The surface that the binder covers on its target, a transcriptional repressor from Paenibacillus, is mostly helical: oily side chains sit in the middle, with acidic and basic ones scattered among them. The binder is a minibinder of 87 residues. Every structure and every binding effect described here is computed, not measured, and would need an experiment to confirm it.

Target sequence (possibly one domain of the full protein): MMLTEQVDRIKERLKSKGYKLTPQRETTIRVLLEHEKDHLSAEEVFLLVKERFPEIGMATVYRVLDLLNELQIVQKVNFGDGAARFDLRAANSPHLHHHLICTQCGNVEEIMEDWLVSLEKRVEREFGFTVTDHRLDFQGVCSSCQMKEREKNKGGKNCQAVS

Starting binder sequence: SRRRRRRSRRLYRLQRQFERRTNRILRELLSRNLSKEERLDLFFYYMRELFEEMKRKADDLDEEEKEAFYEFMDEEFEEAMEEVIRN

Predicted complex (target, then binder):
């Protein structure tokens, strides 16, 4: 699907909920679409939007992202001690997945399978609790960082995206 | 009117609070021996916390006042960021 078609679909979702696609909202959405797998923070979104829309302000970007999250066009995901990340929600697919977060290089991989189904059933059975949602992510060292450490006698590691 | 003046005082107080806190962050970061990259990273970190605080405090403003406050915050942030980058 072309980027323009995806933007048009999101524009229709905004209109159906009573909102217009302002230039600030459109540019923010385009940045998120182009960086769909990068799990951008609000600050990263701001810097990328500012390249195309120099008048954009940081508080405006927060407000746009909050609106898109409220409308379920993006999801707000926390991976640690404070930097929320923003991912576009697929229109027809609940994301039942986990994340692998490398503490050395900051890379984030997605596990596109819900590994907690049986655990949730156990929780519901043992506690009589209805589970409506869950979140499980893993922090560690990715294979690339492990291989670089093994091949270099004293190589440096740098994992920036964790916090 | 009295209602209008009361709303203006609340907005004004929040604007002064944001301005003073932003300037304090800026002065503190500029006084330290930091690289430009370190200074910008810390600037975003502290400003994130301040934005979250101001969002909560602005919750009781009407939509017109909220829009004015967000525009004010954008102007102050831009000025502070330019000083972080320049120095």
């Amino acid at each position: 699907m072309m980027l323009t078609e995806q933007v048009d679909r999101i524009k229709e979702r905004l209109k159906s909920k009573g909102y217009k696609l302002t230039p600030q909202r459109e540019t923010t959405i385009r940045v998120l679409l182009e960086h769909e797998k990068d799990h951008l923070s609000a600050e990263e979104v701001f810097l990328l939007v500012k390249e195309r829309f120099p008048e954009i302000g940081m508080a405006t970007v927060y407000r746009v992202l909050d609106l898109l999250n409220e409308l379920q066009i993006v999801q707000k995901v926390n991976f640690g001690d404070g930097a929320a990340r923003f991912d576009l929600r697929a229109a027809n697919s609940p994301h039942l997945h986990h994340h692998l977060i490398c503490t050395q290089c900051g890379n984030v991989e997605e596990i596109m399978e819900d590994w907690l189904v049986s655990l949730e059933k156990r929780v519901e059975r043992e506690f009589g609790f209805t589970v409506t949602d869950h979140r499980l992510d893993f922090q560690g060292v990715c294979s690339s960082c492990q291989m670089k450490e093994r091949e270099k006698n004293k190589g440096g590691k740098n994992c920036q995206a964790v916090s | 009117s009295r209602r209008r003046r009361r709303r203006s005082r609340r907005l004004y107080r929040l604007q002064r609070q944001f301005e003073r806190r932003t300037n304090r962050i800026l002065r503190e970061l500029l006084s330290r021996n930091l690289s430009k990259e370190e200074r910008l990273d810390l600037f975003f970190y502290y400003m994130r916390e301040l934005f979250e605080e101001m969002k909560r405090k602005a919750d009781d403003l009407d939509e017109e006042e909220k829009e004015a406050f967000y525009e004010f915050m954008d102007e102050e942030f831009e000025e502070a960021m330019e000083e972080v980058i320049r120095n």

Two binder helices, helix 2 and helix 3, make the contacts. F44, F51, Y70, M73, F77 and M81 of the binder cover the target's oily patch, which includes F46, L47, M58, A59 and Y62. Around them, binder R48 pairs with target E43, binder K55 with target D66, and binder E78 with target K50. Binder D74 hydrogen-bonds to T60 and to the backbone of M58, A59 and T60 on the target. This starting design is the first baseline, and each mutant below is compared with the baseline of its moment.

The first mutant carries R6L and R48T. R6 lies in a loop with no steady target contact; R48, on helix 2, forms a salt bridge with target E43 and packs against A83. Together, R6L and R48T are predicted to produce much looser binding than the baseline, which stays. The model settles on no reliable pose, so the new contacts can't be read. A likely reason is that threonine has no charge to offer E43.

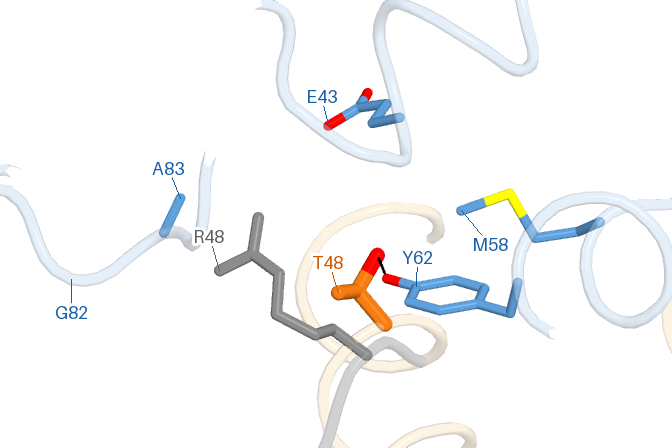
Close-up of R48T, with the old side chain in gray, the new one in orange and target residues E43, M58, Y62, G82 and A83 in blue. Each close-up shows one of several predicted models, with close polar atoms joined by dashes; the description keeps to bonds found in a majority of the models.

The second mutant combines E52A and D74N. E52, on helix 2, only grazes target K76, while D74, on helix 3, packs on G57 and A59 and makes the hydrogen bonds described above. Predicted binding strength for this mutant seems higher than for the baseline, so both mutations are carried forward. N74 keeps all of D74's contacts, A52 has none, and the unchanged binder E67 gains a salt bridge with target R63. That new bridge may contribute, but the contacts don't show which mutation matters.

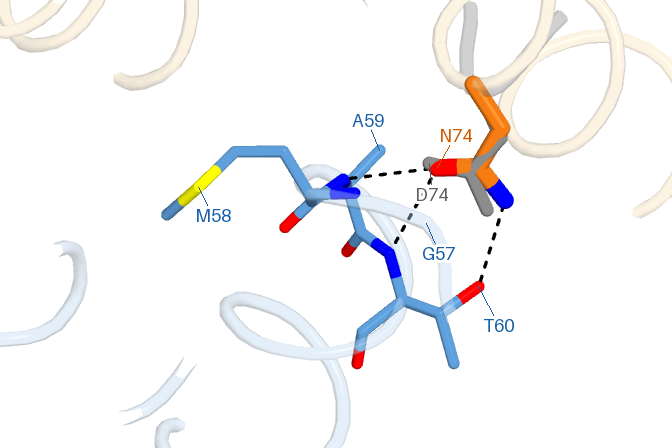
Close-up of D74N, with target residues G57, M58, A59 and T60.

Next come R48T again and E67D. R48 still bridges to E43, and E67, on helix 3, now bridges to target R63. The predicted outcome is a strongly destabilized complex, and the baseline stays. No dependable pose emerges. Aspartate keeps the negative charge of E67, whereas threonine drops the positive charge of R48, so R48T is the likelier culprit, though the pair is not separated here.

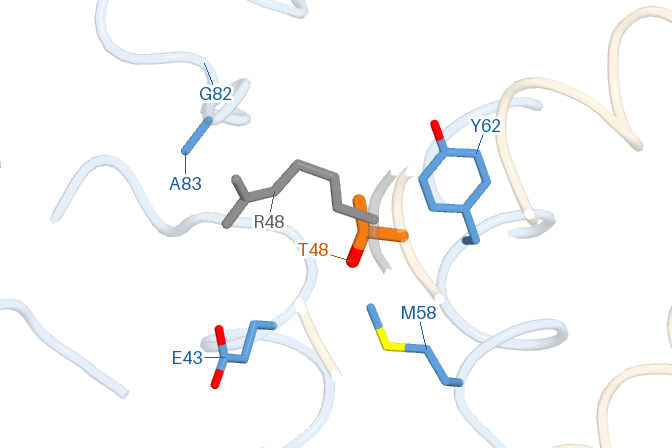
Close-up of R48T, with target residues E43, M58, Y62, G82 and A83.

The next mutant has K55I, F77V and E78Q. K55, on helix 2, packs on target D66; F77, on helix 3, packs on F46 and M58; E78, also on helix 3, bridges to K50. The predicted effect is highly unfavorable for binding, and the baseline stands. The interface can't be placed with confidence. Two charges and an aromatic ring disappear at once, which probably leaves both the rim and the oily center weaker.

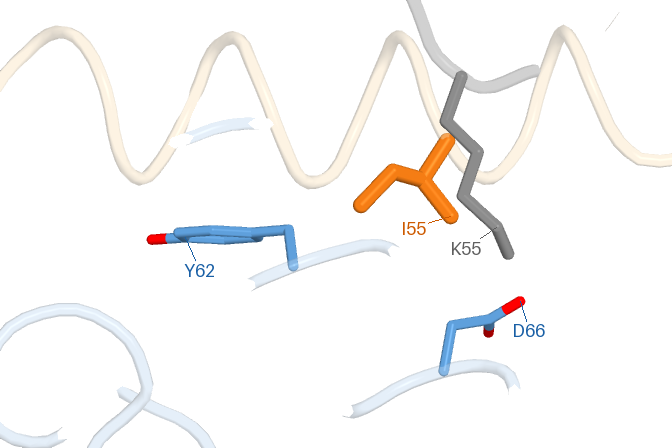
Close-up of K55I, with target residues Y62 and D66.

F44V, F51Y and F77V now change three aromatic positions. F44 packs on target E43, F46 and L47; F51 on M58, A59 and Y62; F77 on F46 and M58. As a result, much affinity toward the target is predicted to be lost, and the baseline is kept. The model finds no trustworthy arrangement to inspect. Valine is smaller than phenylalanine and tyrosine adds a polar hydroxyl, so the oily patch is probably covered less well.

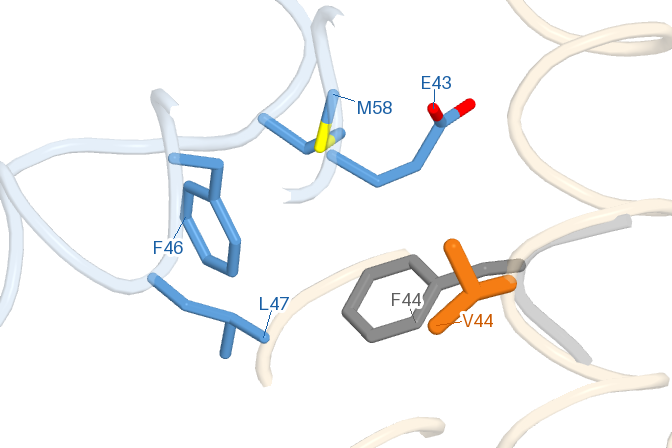
Close-up of F44V, laid onto the earlier design's pose, with target residues E43, F46, L47 and M58.

F51L and K55A come next, both on helix 2, where F51 covers M58, A59 and Y62 and K55 lies against D66. The model lists their combined effect on binding as strongly unfavorable, so neither is kept. L51 still reaches the same three target residues, but A55 has no steady contact. R48 gains a hydrogen bond to the backbone of target G82, F44 loses L47, and binder K66 now sits near target R63, a like charge. Losing the lysine's charge beside D66 is a plausible part of the cost.

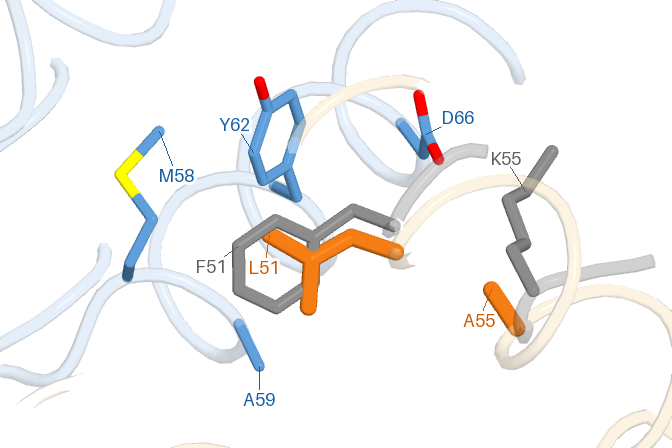
Close-up of F51L and K55A, with target residues M58, A59, Y62 and D66.

In the next mutant F51L returns, now with K66Y. F51 has the same three partners as before, and K66, on helix 3, just brushes target R63. Compared with the baseline, the pair is predicted to give far looser binding, and the baseline remains. L51 now packs only on Y62, and F77 loses F46, although Y66 does pack on R63. Leucine's smaller, non-aromatic side chain may leave the oily patch poorly filled.

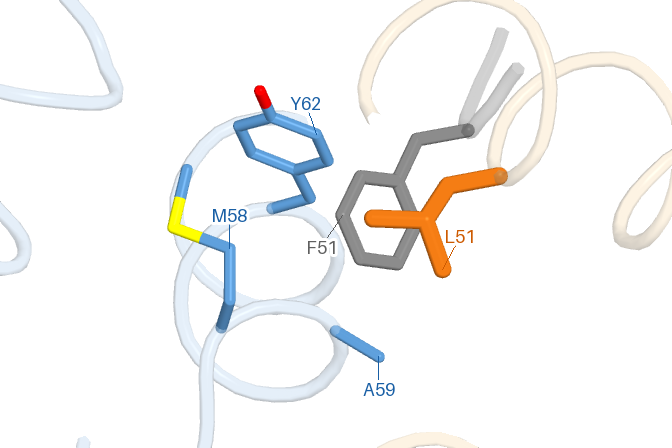
Close-up of F51L, with target residues M58, A59 and Y62.

F44L and N74Y follow. F44 packs on E43, F46 and L47, while N74 sits against G57 and A59 and hydrogen-bonds to T60 and to the backbone of M58, A59 and T60. Binding strength for this mutant is predicted to be far lower than the baseline's, which stays. Its pose is too uncertain to read. Tyrosine is much bulkier than asparagine and may not fit where N74 sits so closely.

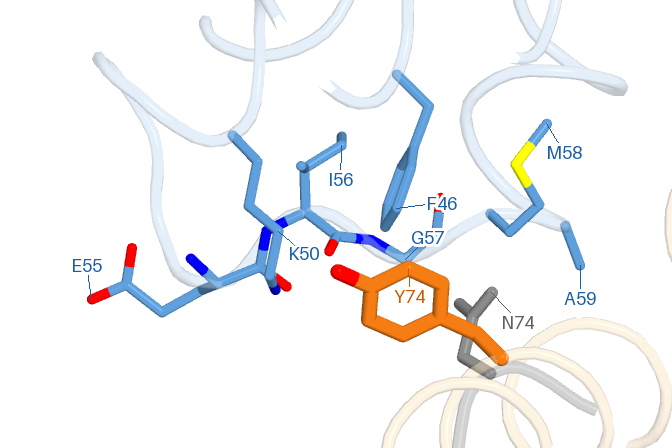
Close-up of N74Y, laid onto the earlier design's pose, with target residues including K50, G57, M58 and A59.

The next mutant has E67Y and E78Q, both on helix 3, where E67 bridges to target R63 and E78 to target K50. The complex is predicted to be greatly destabilized, and the baseline is unchanged. Again there is no firm pose. Both replacements are uncharged, so two basic target residues probably lose their acidic partners.

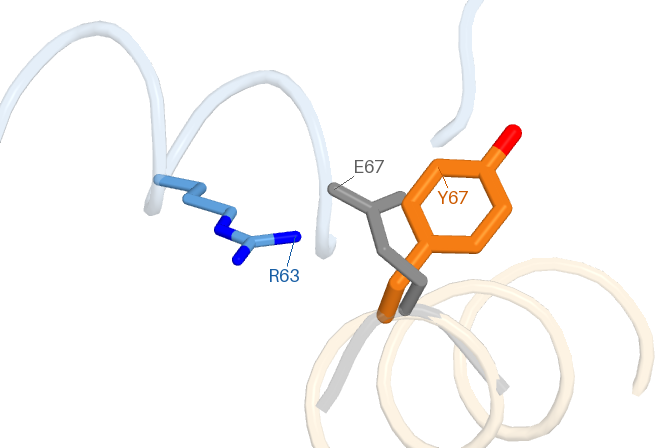
Close-up of E67Y, laid onto the earlier design's pose, with target residue R63.

F44Y, R48M and E67D are tried together. F44 packs on E43, F46 and L47; R48 bridges to E43 and packs on A83; E67 bridges to R63. The predicted effect is very unfavorable for binding, and none of the three is kept. The new contacts remain unresolved. Methionine can't replace the charge that R48 offers E43, which is one likely weakness, but the three mutations can't be told apart.

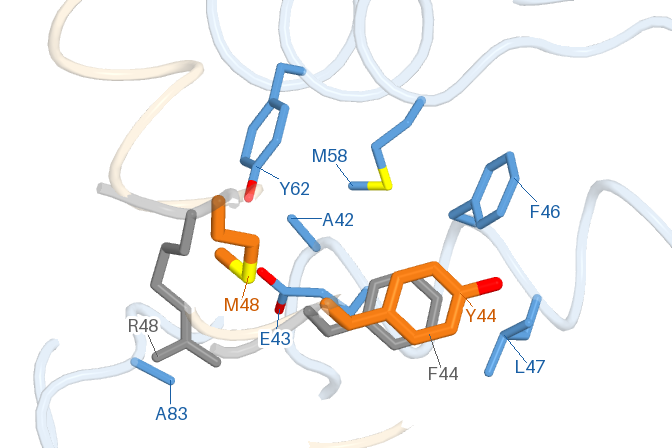
Close-up of F44Y and R48M, laid onto the earlier design's pose, with target residues including E43, F46, L47 and A83.

E63Q, E78K and M81W all fall on helix 3. E63 forms a salt bridge with target R63, E78 forms one with K50, and M81 packs on F46 and K50. As a result of this trio, affinity is predicted to drop sharply, and the baseline stays. The modelled pose is not reliable. E78K puts a positive charge where one already waits on K50, so repulsion is a reasonable suspect.

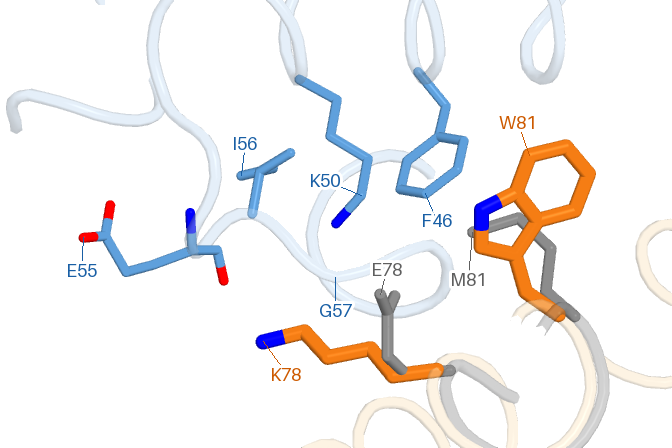
Close-up of M81W and E78K, laid onto the earlier design's pose, with target residues including F46, K50 and G57.

F44L, K55T and E78A touch three contact points: F44 on E43, F46 and L47, K55 on D66, and E78 on K50. The computed effect on binding is severely unfavorable, and the baseline holds. No clear interface survives to be described. The mutant gives up a ring and two charges, each of which had a partner on the target.

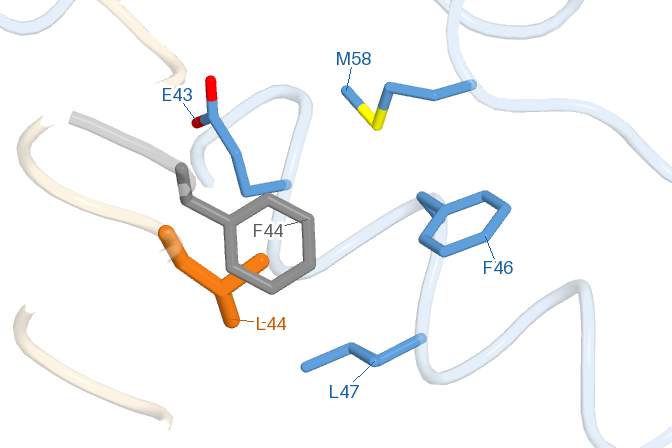
Close-up of F44L, with target residues E43, F46, L47 and M58.

K55V and E67F are next; K55 packs on target D66 and E67 bridges to target R63. Compared with the baseline, this mutant is predicted to bind much more loosely, so it is set aside. The pose is again indistinct. Both new side chains are oily and uncharged, a poor match for charged target residues.

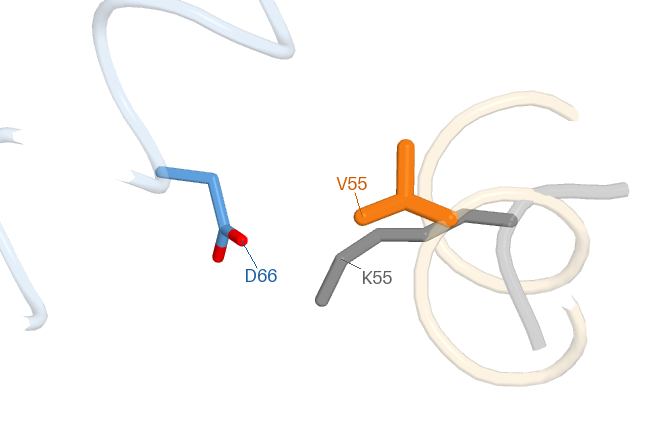
Close-up of K55V, with target residue D66.

D59K, K66E and E67D form the next mutant. D59, on helix 2, has no steady target contact; K66 merely brushes R63; E67 bridges to that same R63. Predicted binding strength seems higher than the baseline's, and all three mutations are carried forward. E66 now packs on R63 and forms a salt bridge with it, D67 keeps its own bridge, and K59 still contacts nothing. Swapping a like charge for an opposite one beside R63 probably helps, though the three are not tested separately.

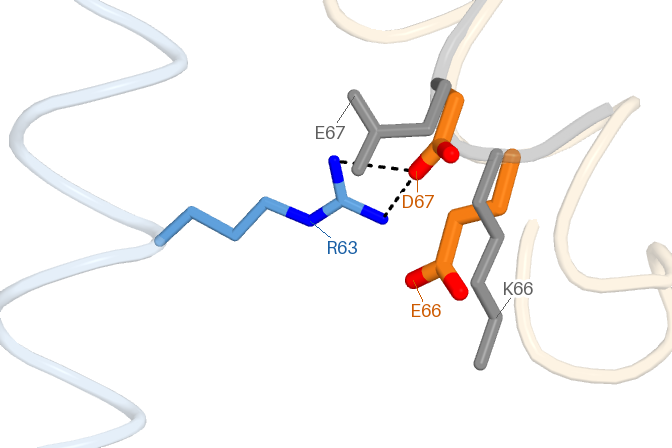
Close-up of E67D and K66E, with target residue R63.

S8T, E49K and K55A come next. S8, in a loop, and E49, on helix 2, have no steady target contact, while K55 now forms a salt bridge with D66. The predicted outcome is a heavily destabilized complex, and the baseline stays. T8 and K49 still touch nothing, and A55 hardly reaches D66. The lost salt bridge is therefore the most visible cause.

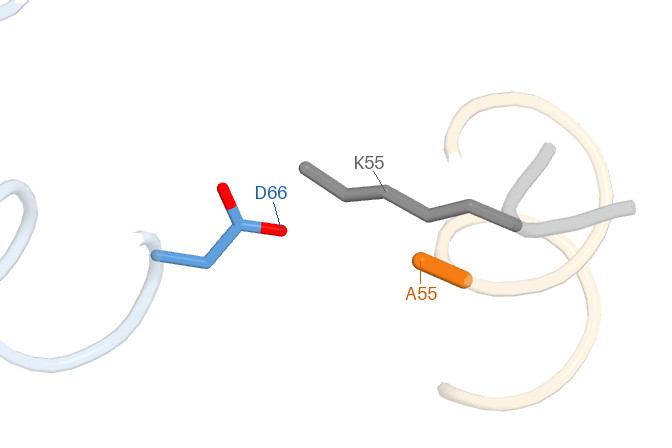
Close-up of K55A, with target residue D66.

The last mutant has R48L, E66Q and D67N. R48 bridges to E43 and packs on A83, while E66 and D67 both bridge to R63. The predicted effect is strongly unfavorable for binding, and the baseline is kept. L48 packs on A42, M58 and Y62, and Q66 and N67 keep hydrogen bonds to R63, but all three salt bridges are gone. F44 trades L47 for M58, F77 loses F46, M81 loses K50, and binder D41 comes near the like-charged E43. New oily contact apparently doesn't make up for the lost charge pairs.

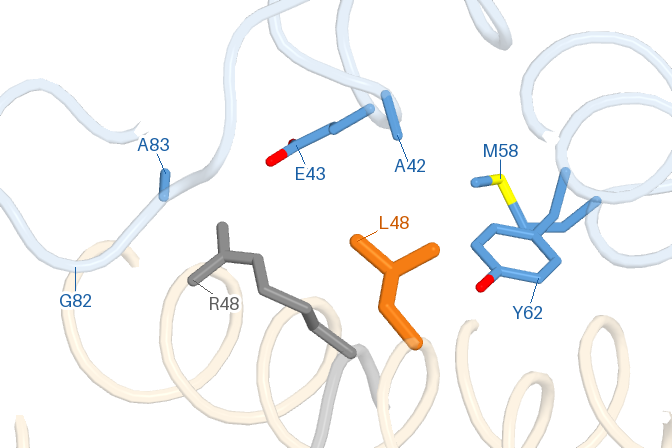
Close-up of R48L, with target residues A42, E43, M58, Y62, G82 and A83.

The best design overall is thus the starting binder with E52A, D59K, K66E, E67D and D74N, and it is predicted to bind far better than the start.

Final binder sequence: SRRRRRRSRRLYRLQRQFERRTNRILRELLSRNLSKEERLDLFFYYMRELFAEMKRKAKDLDEEEEDAFYEFMNEEFEEAMEEVIRN

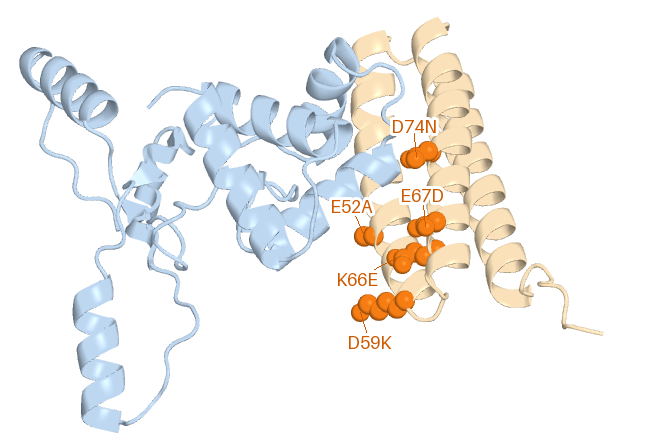
The whole final complex, target in pale blue and binder in pale orange, with the side chains that differ from the start as orange spheres.

What this target wants, as far as the predictions show, is an oily center framed by matched charges. In the center, they favor phenylalanine at 44, 51 and 77: every mutant with leucine, valine or tyrosine at one of these positions fares far worse, though always alongside other mutations. Y70 and M73 also pack there but are never varied, and M81 is changed only once, in company.

At the rim, the predictions favor a positive side chain at 48 facing target E43 and at 55 facing D66, and a negative one at 78 facing K50. Uncharged replacements at all three fare badly, as does a reversed charge at 78. The case is clearest at 55, where alanine loses its bridge to D66 while its companions touch nothing. Target R63 favors acidic neighbors at 66 and 67. Aspartate at 67 appears in both better and worse mutants, so its own effect stays open.

At 74, asparagine keeps the polar contacts, while the mutant with tyrosine there does much worse. The pattern to avoid is trading a charged partner for an oily or neutral one, or trimming the aromatic side chains that cover the center.